Side-chain swaps in a minibinder against glutaredoxin

The target was glutaredoxin from Desulfobacterales.

Target sequence: MKQSVTIYGKDKCPFTRAAVDALREKGDEVVYIDVLKSEEMMDKMLSISGGGRKIPVIVADGEVSVGWQGKT

Starting binder sequence: SGPEVKIEVLGENRYLLSARFRDEDNPKYKDYILVMLMELDKNGEIKFIDVKAFDEKGNEISFNDIDAEDDFEIIWDRLEEYLESQ

Structure prediction before any mutation:
Amino acid sequence: MKQSVTIYGKDKCPFTRAAVDALREKGDEVVYIDVLKSEEMMDKMLSISGGGRKIPVIVADGEVSVGWQGKT
Amino acid sequence: SGPEVKIEVLGENRYLLSARFRDEDNPKYKDYILVMLMELDKNGEIKFIDVKAFDEKGNEISFNDIDAEDDFEIIWDRLEEYLESQ
Repeated sequence: MKQSVTIYGKDKCPFTRAAVDALREKGDEVVYIDVLKSEEMMDKMLSISGGGRKIPVIVADGEVSVGWQGKT
Repeated sequence: SGPEVKIEVLGENRYLLSARFRDEDNPKYKDYILVMLMELDKNGEIKFIDVKAFDEKGNEISFNDIDAEDDFEIIWDRLEEYLESQ
């Protein structure tokens, strides 16, 4: 079953890239947001995460998680 | 400037990079070593293959105990600098 997922992170973060790659390989529709390219997107991520700056921040099915396989 | 990043060329388009980092504010590990295995793909893009962290005695440590976000960028940028100099 295909899922729509938004991932906030950075290109130079290994855990961000692992998450994007794994979910796309599974067939999910991943919207990747590079928080370094937009202050608005950084602020949105912080709002979603409750102020934490740890990445990746993954939003799927209305659920927010921080980290990929427990790693930030 | 920044930490000295050591680069070992392992083969065609494959690099092992390591550096020692200091984090005075970390409650558990004030010094640690990152070791990153990186490759260039067929398009010349840098990819992370594996990444590990170690204490000063060589014991592997958890990324949950350190704040390595900026450190990954330092190592990545050093690899780019190295590649441009070739």

All structures and binding effects described here were computed, and none should be taken as an experimental result.

The first round made the binder swap F72Y, and predicted binding was essentially unchanged. On helix 1, either ring lay against target P14 and F15. Tyrosine added a hydrogen bond to the backbone of target T72, while binder N64 lost its bond to the target G70 backbone, perhaps an even trade. The starting design remained the baseline.

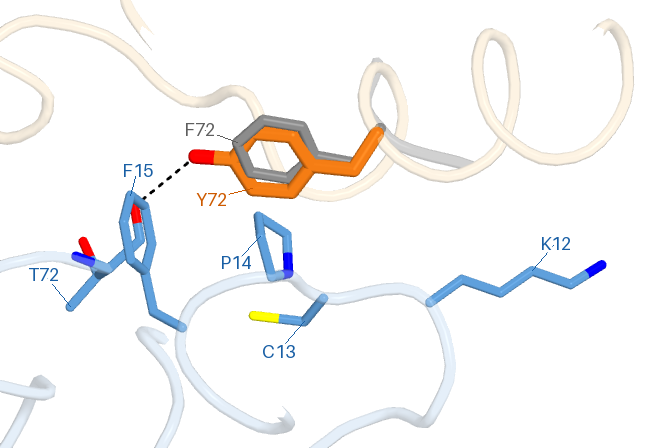
F72Y near target P14, F15 and T72, with the old side chain gray, the new one orange and target residues blue. Here and below, any dashes link polar atoms that lie close in one sampled model; the text goes by what most predictions agree on, which may be fewer bonds.

Round two combined F48I and W76Y, which reduced predicted binding. F48, on strand 4, had covered target K12, C13, P14 and R17, while W76, on helix 1, had met K12 and R17. The variant could not be placed reliably, and neither swap could be blamed alone.

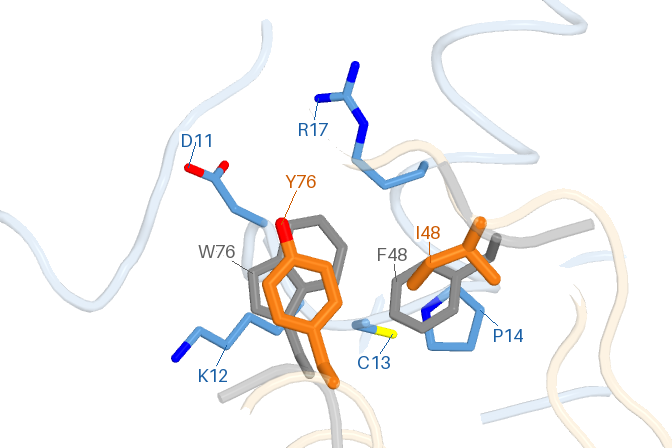
F48I and W76Y beside target K12, C13, P14 and R17.

F48M with F72E came next and was strongly disfavored by the calculation. No dependable binding arrangement emerged. Both original rings had touched target P14, so removing them plausibly stripped away its nonpolar cover.

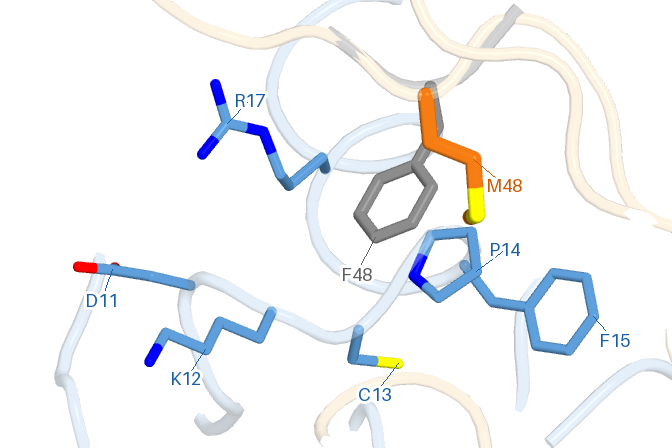
F48M, with the variant laid onto the earlier design's pose, near target K12, C13, P14 and R17.

Round four paired F72Y with W76Y, and predicted binding improved. Y72 contacted target C13, P14, F15 and T72 and bonded to the T72 backbone, while Y76 kept target K12 but left R17. The salt bridge to target K10 passed from binder E69 to D70. Since F72Y alone had been neutral, the smaller ring at 76 apparently helped, at least alongside Y72. Both swaps entered the baseline.

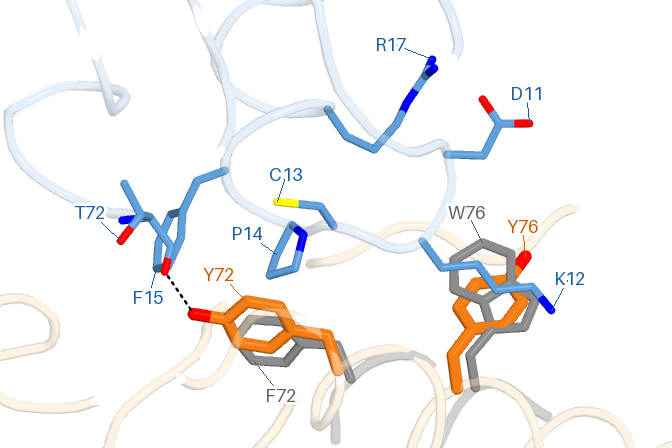
F72Y and W76Y with target K12, C13, P14, F15, R17 and T72.

The loop swap F63Q reduced predicted binding. Glutamine still reached target F15, but a polar amide was probably a poorer partner for that ring than another aromatic. Binder F48 and Y72 also lost touch with target C13, and polar contacts regained elsewhere did not appear to compensate.

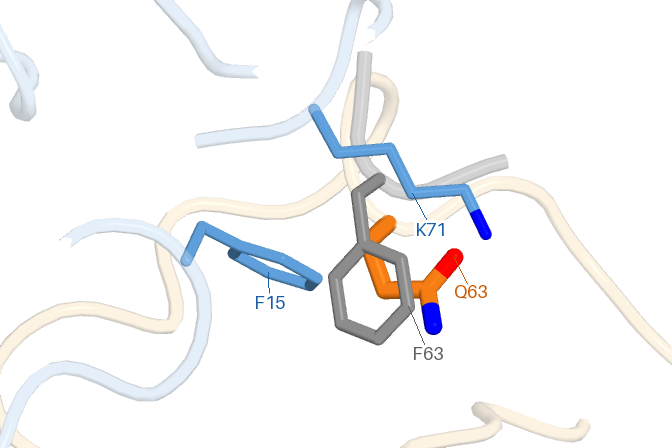
F63Q beside target F15 and K71.

In round six, F48V was heavily disfavored. The complex could not be modelled with confidence, so the new contacts were unknown. A short, branched valine presumably could not span target K12, C13, P14 and R17 as phenylalanine had.

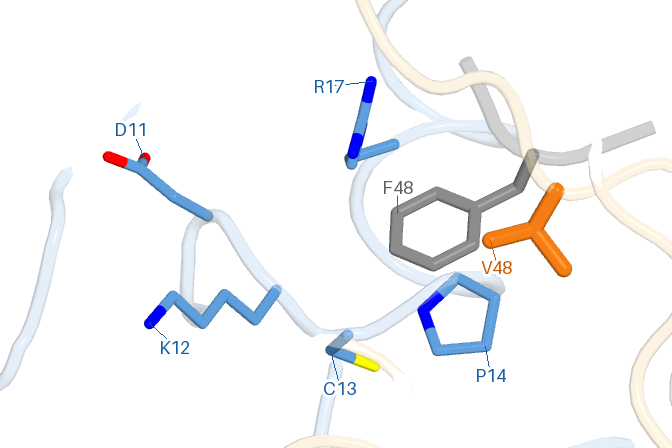
F48V near target K12, C13, P14 and R17.

Y76A followed and lowered predicted binding. Alanine still touched target K12, although binder F48 lost contact with target C13. A ring can lie along the hydrocarbon stem of a lysine, and a methyl group likely offered too little surface to replace it.

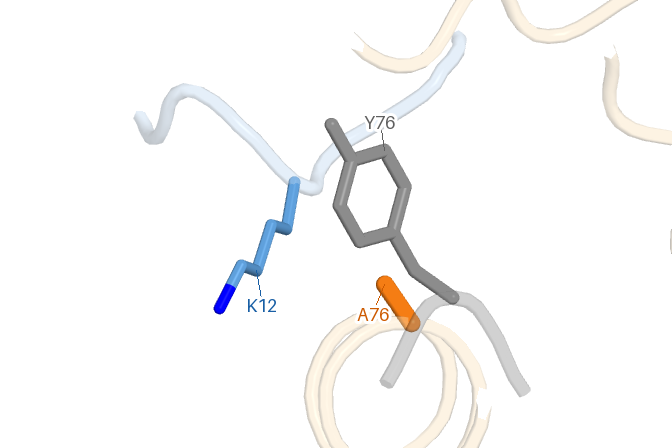
Y76A next to target K12.

Round eight joined Y72F to D77P, and predicted binding fell sharply, leaving no trustworthy model of the complex. The swaps removed the hydroxyl that had bonded to target T72 and the charge that had paired with target K12. Proline may also have distorted helix 1, but these effects were not separated.

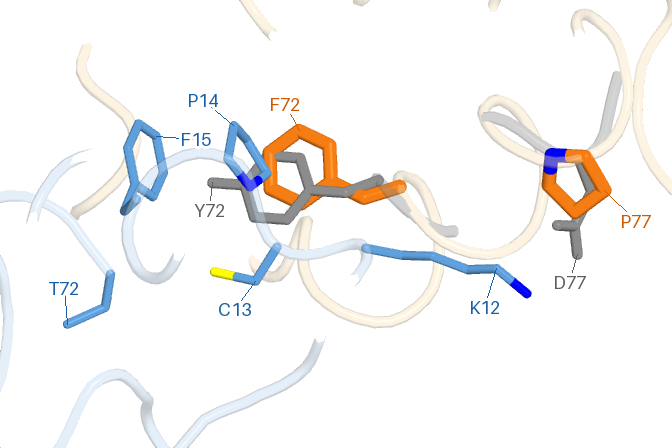
Y72F and D77P with target K12, P14, F15 and T72.

The pair F63W and D77N was disfavored by the calculation. Tryptophan kept target F15 and reached K71. Asparagine replaced the salt bridge to target K12 with a hydrogen bond, and binder D70 lost its bridge to target K10. Weaker charge pairing, the bulkier ring or both could have been responsible.

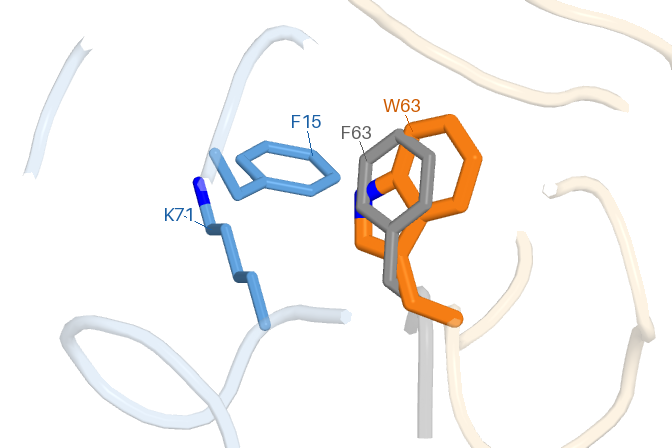
F63W alongside target F15 and K71.

Round ten introduced V51I and F63D, greatly reducing predicted binding. On strand 4, isoleucine preserved valine's contacts with target P14 and F15, whereas aspartate in the loop only grazed F15 and K71. Uncovering F15 was a plausible cause, consistent with F63Q, though crowding by isoleucine could not be excluded.

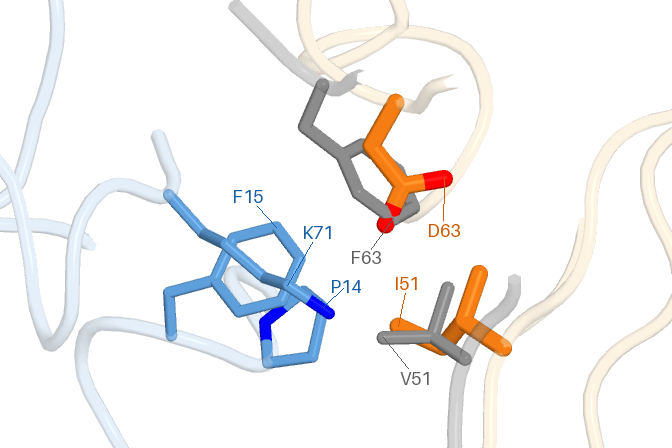
V51I and F63D near target P14, F15 and K71.

D25N with E69Q improved predicted binding. Binder position 25, in a loop, made no lasting target contact in either form. On helix 1, E69 had only brushed target K10, R53, K54 and I55, but Q69 settled against C13 and I55. A neutral amide may have suited that nonpolar patch, although it was not tested alone. Both swaps were carried forward, despite lost salt bridges from binder D67 and D70 to target K54 and K10.

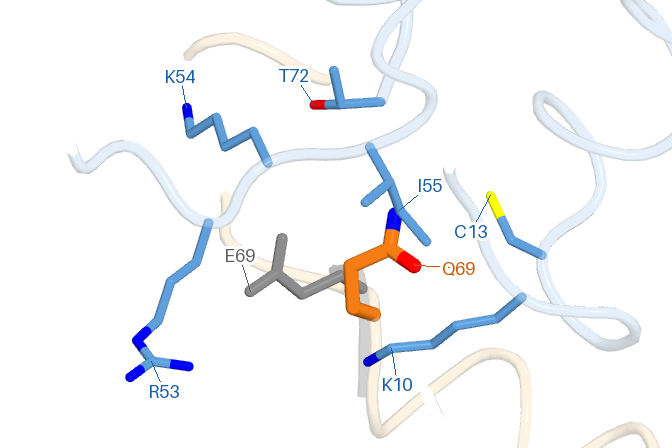
E69Q among target K10, C13, R53, K54 and I55.

Round twelve tried Q69S and E84K, which were disfavored. S69 formed hydrogen bonds with target K10 and the I55 backbone but no longer reached C13, suggesting that glutamine's length mattered. Binder position 84, farther along helix 1, had no stable target contact, though its charge reversal might have contributed.

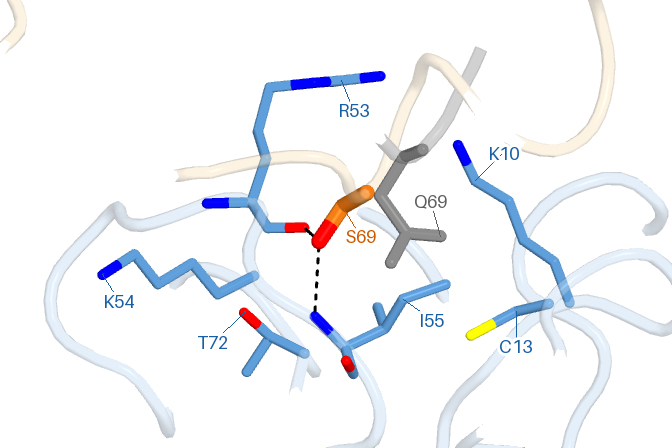
Q69S near target K10, C13 and I55.

With E73Y and Y76H, predicted binding was reduced. On helix 1, E73 had touched only target K12, whereas tyrosine also reached K10 and L36 and bonded to the backbone of D11 and K12. H76 stayed against K12, while binder Y72 lost its packing against target T72. The contacts, richer overall, did not readily explain the result.

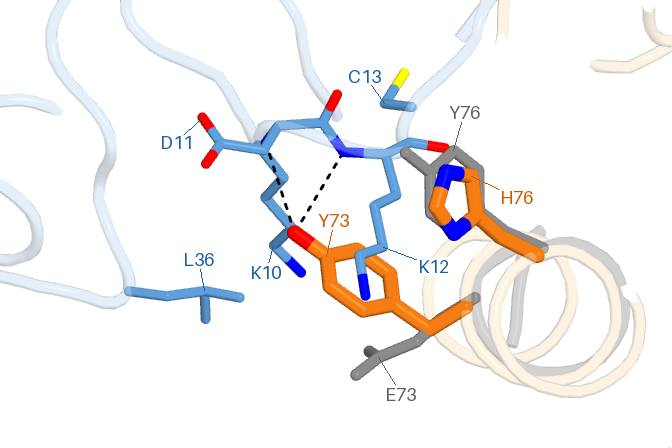
E73Y and Y76H with target K10, D11, K12 and L36.

In round fourteen, Y72E caused a large drop in predicted binding. Glutamate retained only target P14, giving up C13, F15 and T72 along with the backbone hydrogen bond. This patch seemed to need a broad ring and to tolerate a charged replacement poorly.

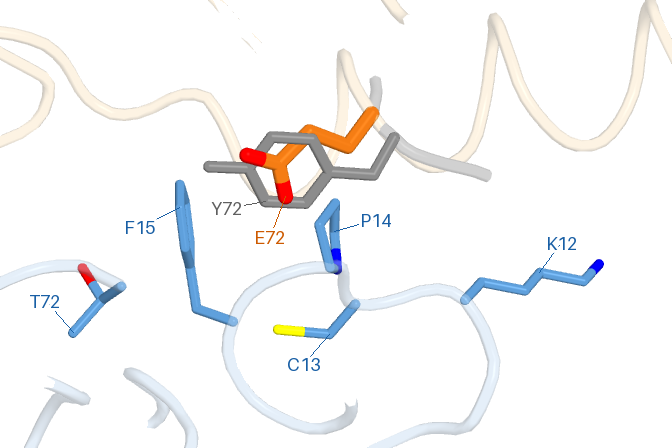
Y72E facing target C13, P14, F15 and T72.

The swap E73D was favored by the calculation and joined the baseline. Aspartate stayed against target K12 and gained a salt bridge to K10, while binder Q69 acquired backbone and side-chain hydrogen bonds to the same K10. With the charge unchanged, the shorter side chain probably placed its carboxylate better.

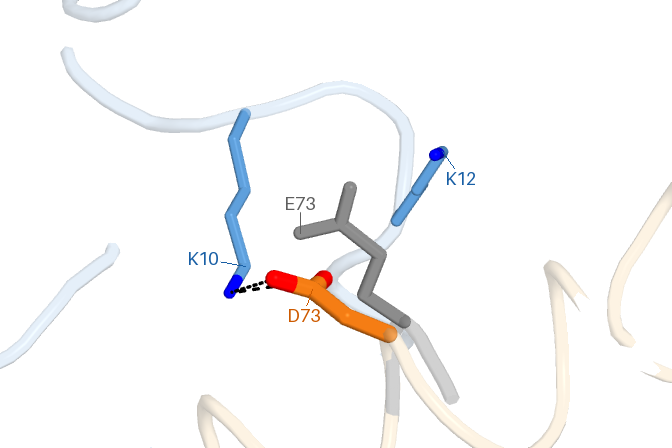
E73D beside target K10 and K12.

Round sixteen combined Q69S and Y72F, and predicted binding declined. Serine kept only the backbone hydrogen bond to target K10, losing C13 and I55. Phenylalanine held target P14 and F15 but lost C13 and T72. Either loss could have mattered, and the return of binder N64's bond to target G70 was evidently not enough.

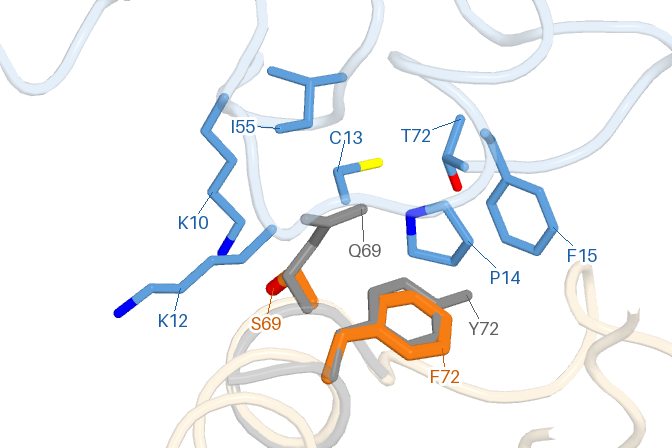
Q69S and Y72F with target K10, C13, P14, F15, I55 and T72.

F48L was strongly disfavored. Leucine touched only target P14, where phenylalanine had also reached K12 and R17, and binder Y72 lost target C13. Hydrophobic character alone therefore seemed insufficient at position 48 without the reach and flat face of the ring.

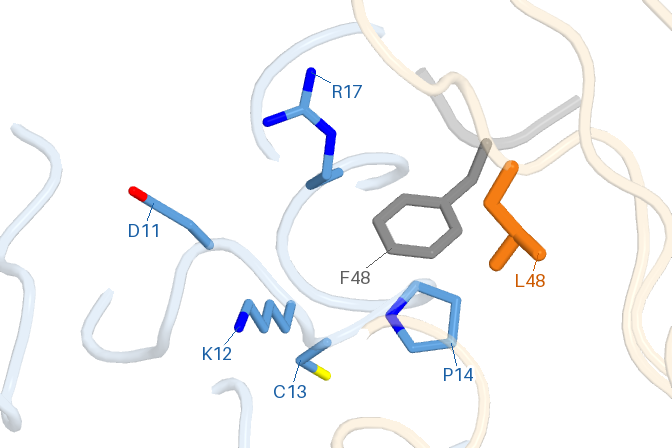
F48L near target K12, C13, P14 and R17.

The best design overall carried D25N, E69Q, F72Y, E73D and W76Y. Its interface was modelled confidently, and its predicted binding was greatly improved over the start.

Final binder sequence: SGPEVKIEVLGENRYLLSARFRDENNPKYKDYILVMLMELDKNGEIKFIDVKAFDEKGNEISFNDIDAQDDYDIIYDRLEEYLESQ

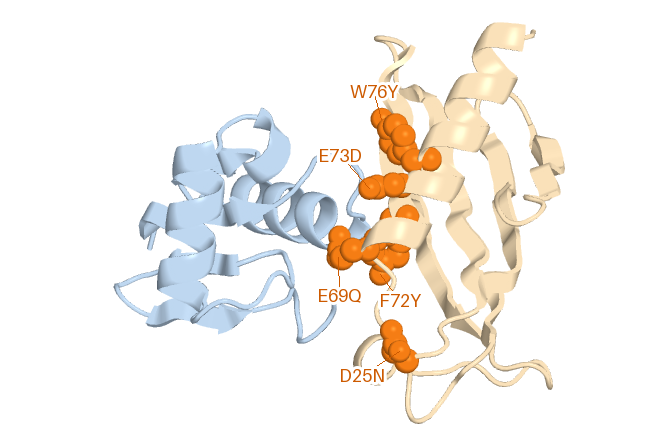
The whole final complex, with the target pale blue, the binder pale orange and side chains that differ from the start as orange spheres.

The predictions favored a binder that surrounded target P14 and F15 with nonpolar surface. Binder F48 spanned target K12, P14 and R17, binder F63 met target F15, and binder M36 and V51 added aliphatic packing. Tyrosine at binder position 72 covered both target rings and bonded to the T72 backbone, although it gave no gain over phenylalanine when first introduced alone.

Around this core, the calculation preferred polar side chains of particular lengths. Glutamine at binder position 69 reached target K10, C13 and I55, aspartates at 73 and 77 paired with target K10 and K12 respectively, and tyrosine at 76 lay against K12.

The clearest things to avoid were aliphatic replacements at binder position 48, glutamate at 72, polar residues at 63 and alanine at 76. Serine at 69 and loss of the acid at 77 were also disfavored, though only in paired swaps. Extra contacts did not by themselves improve predicted binding, which was best with the aromatic core intact and short acids placed against the target's lysines.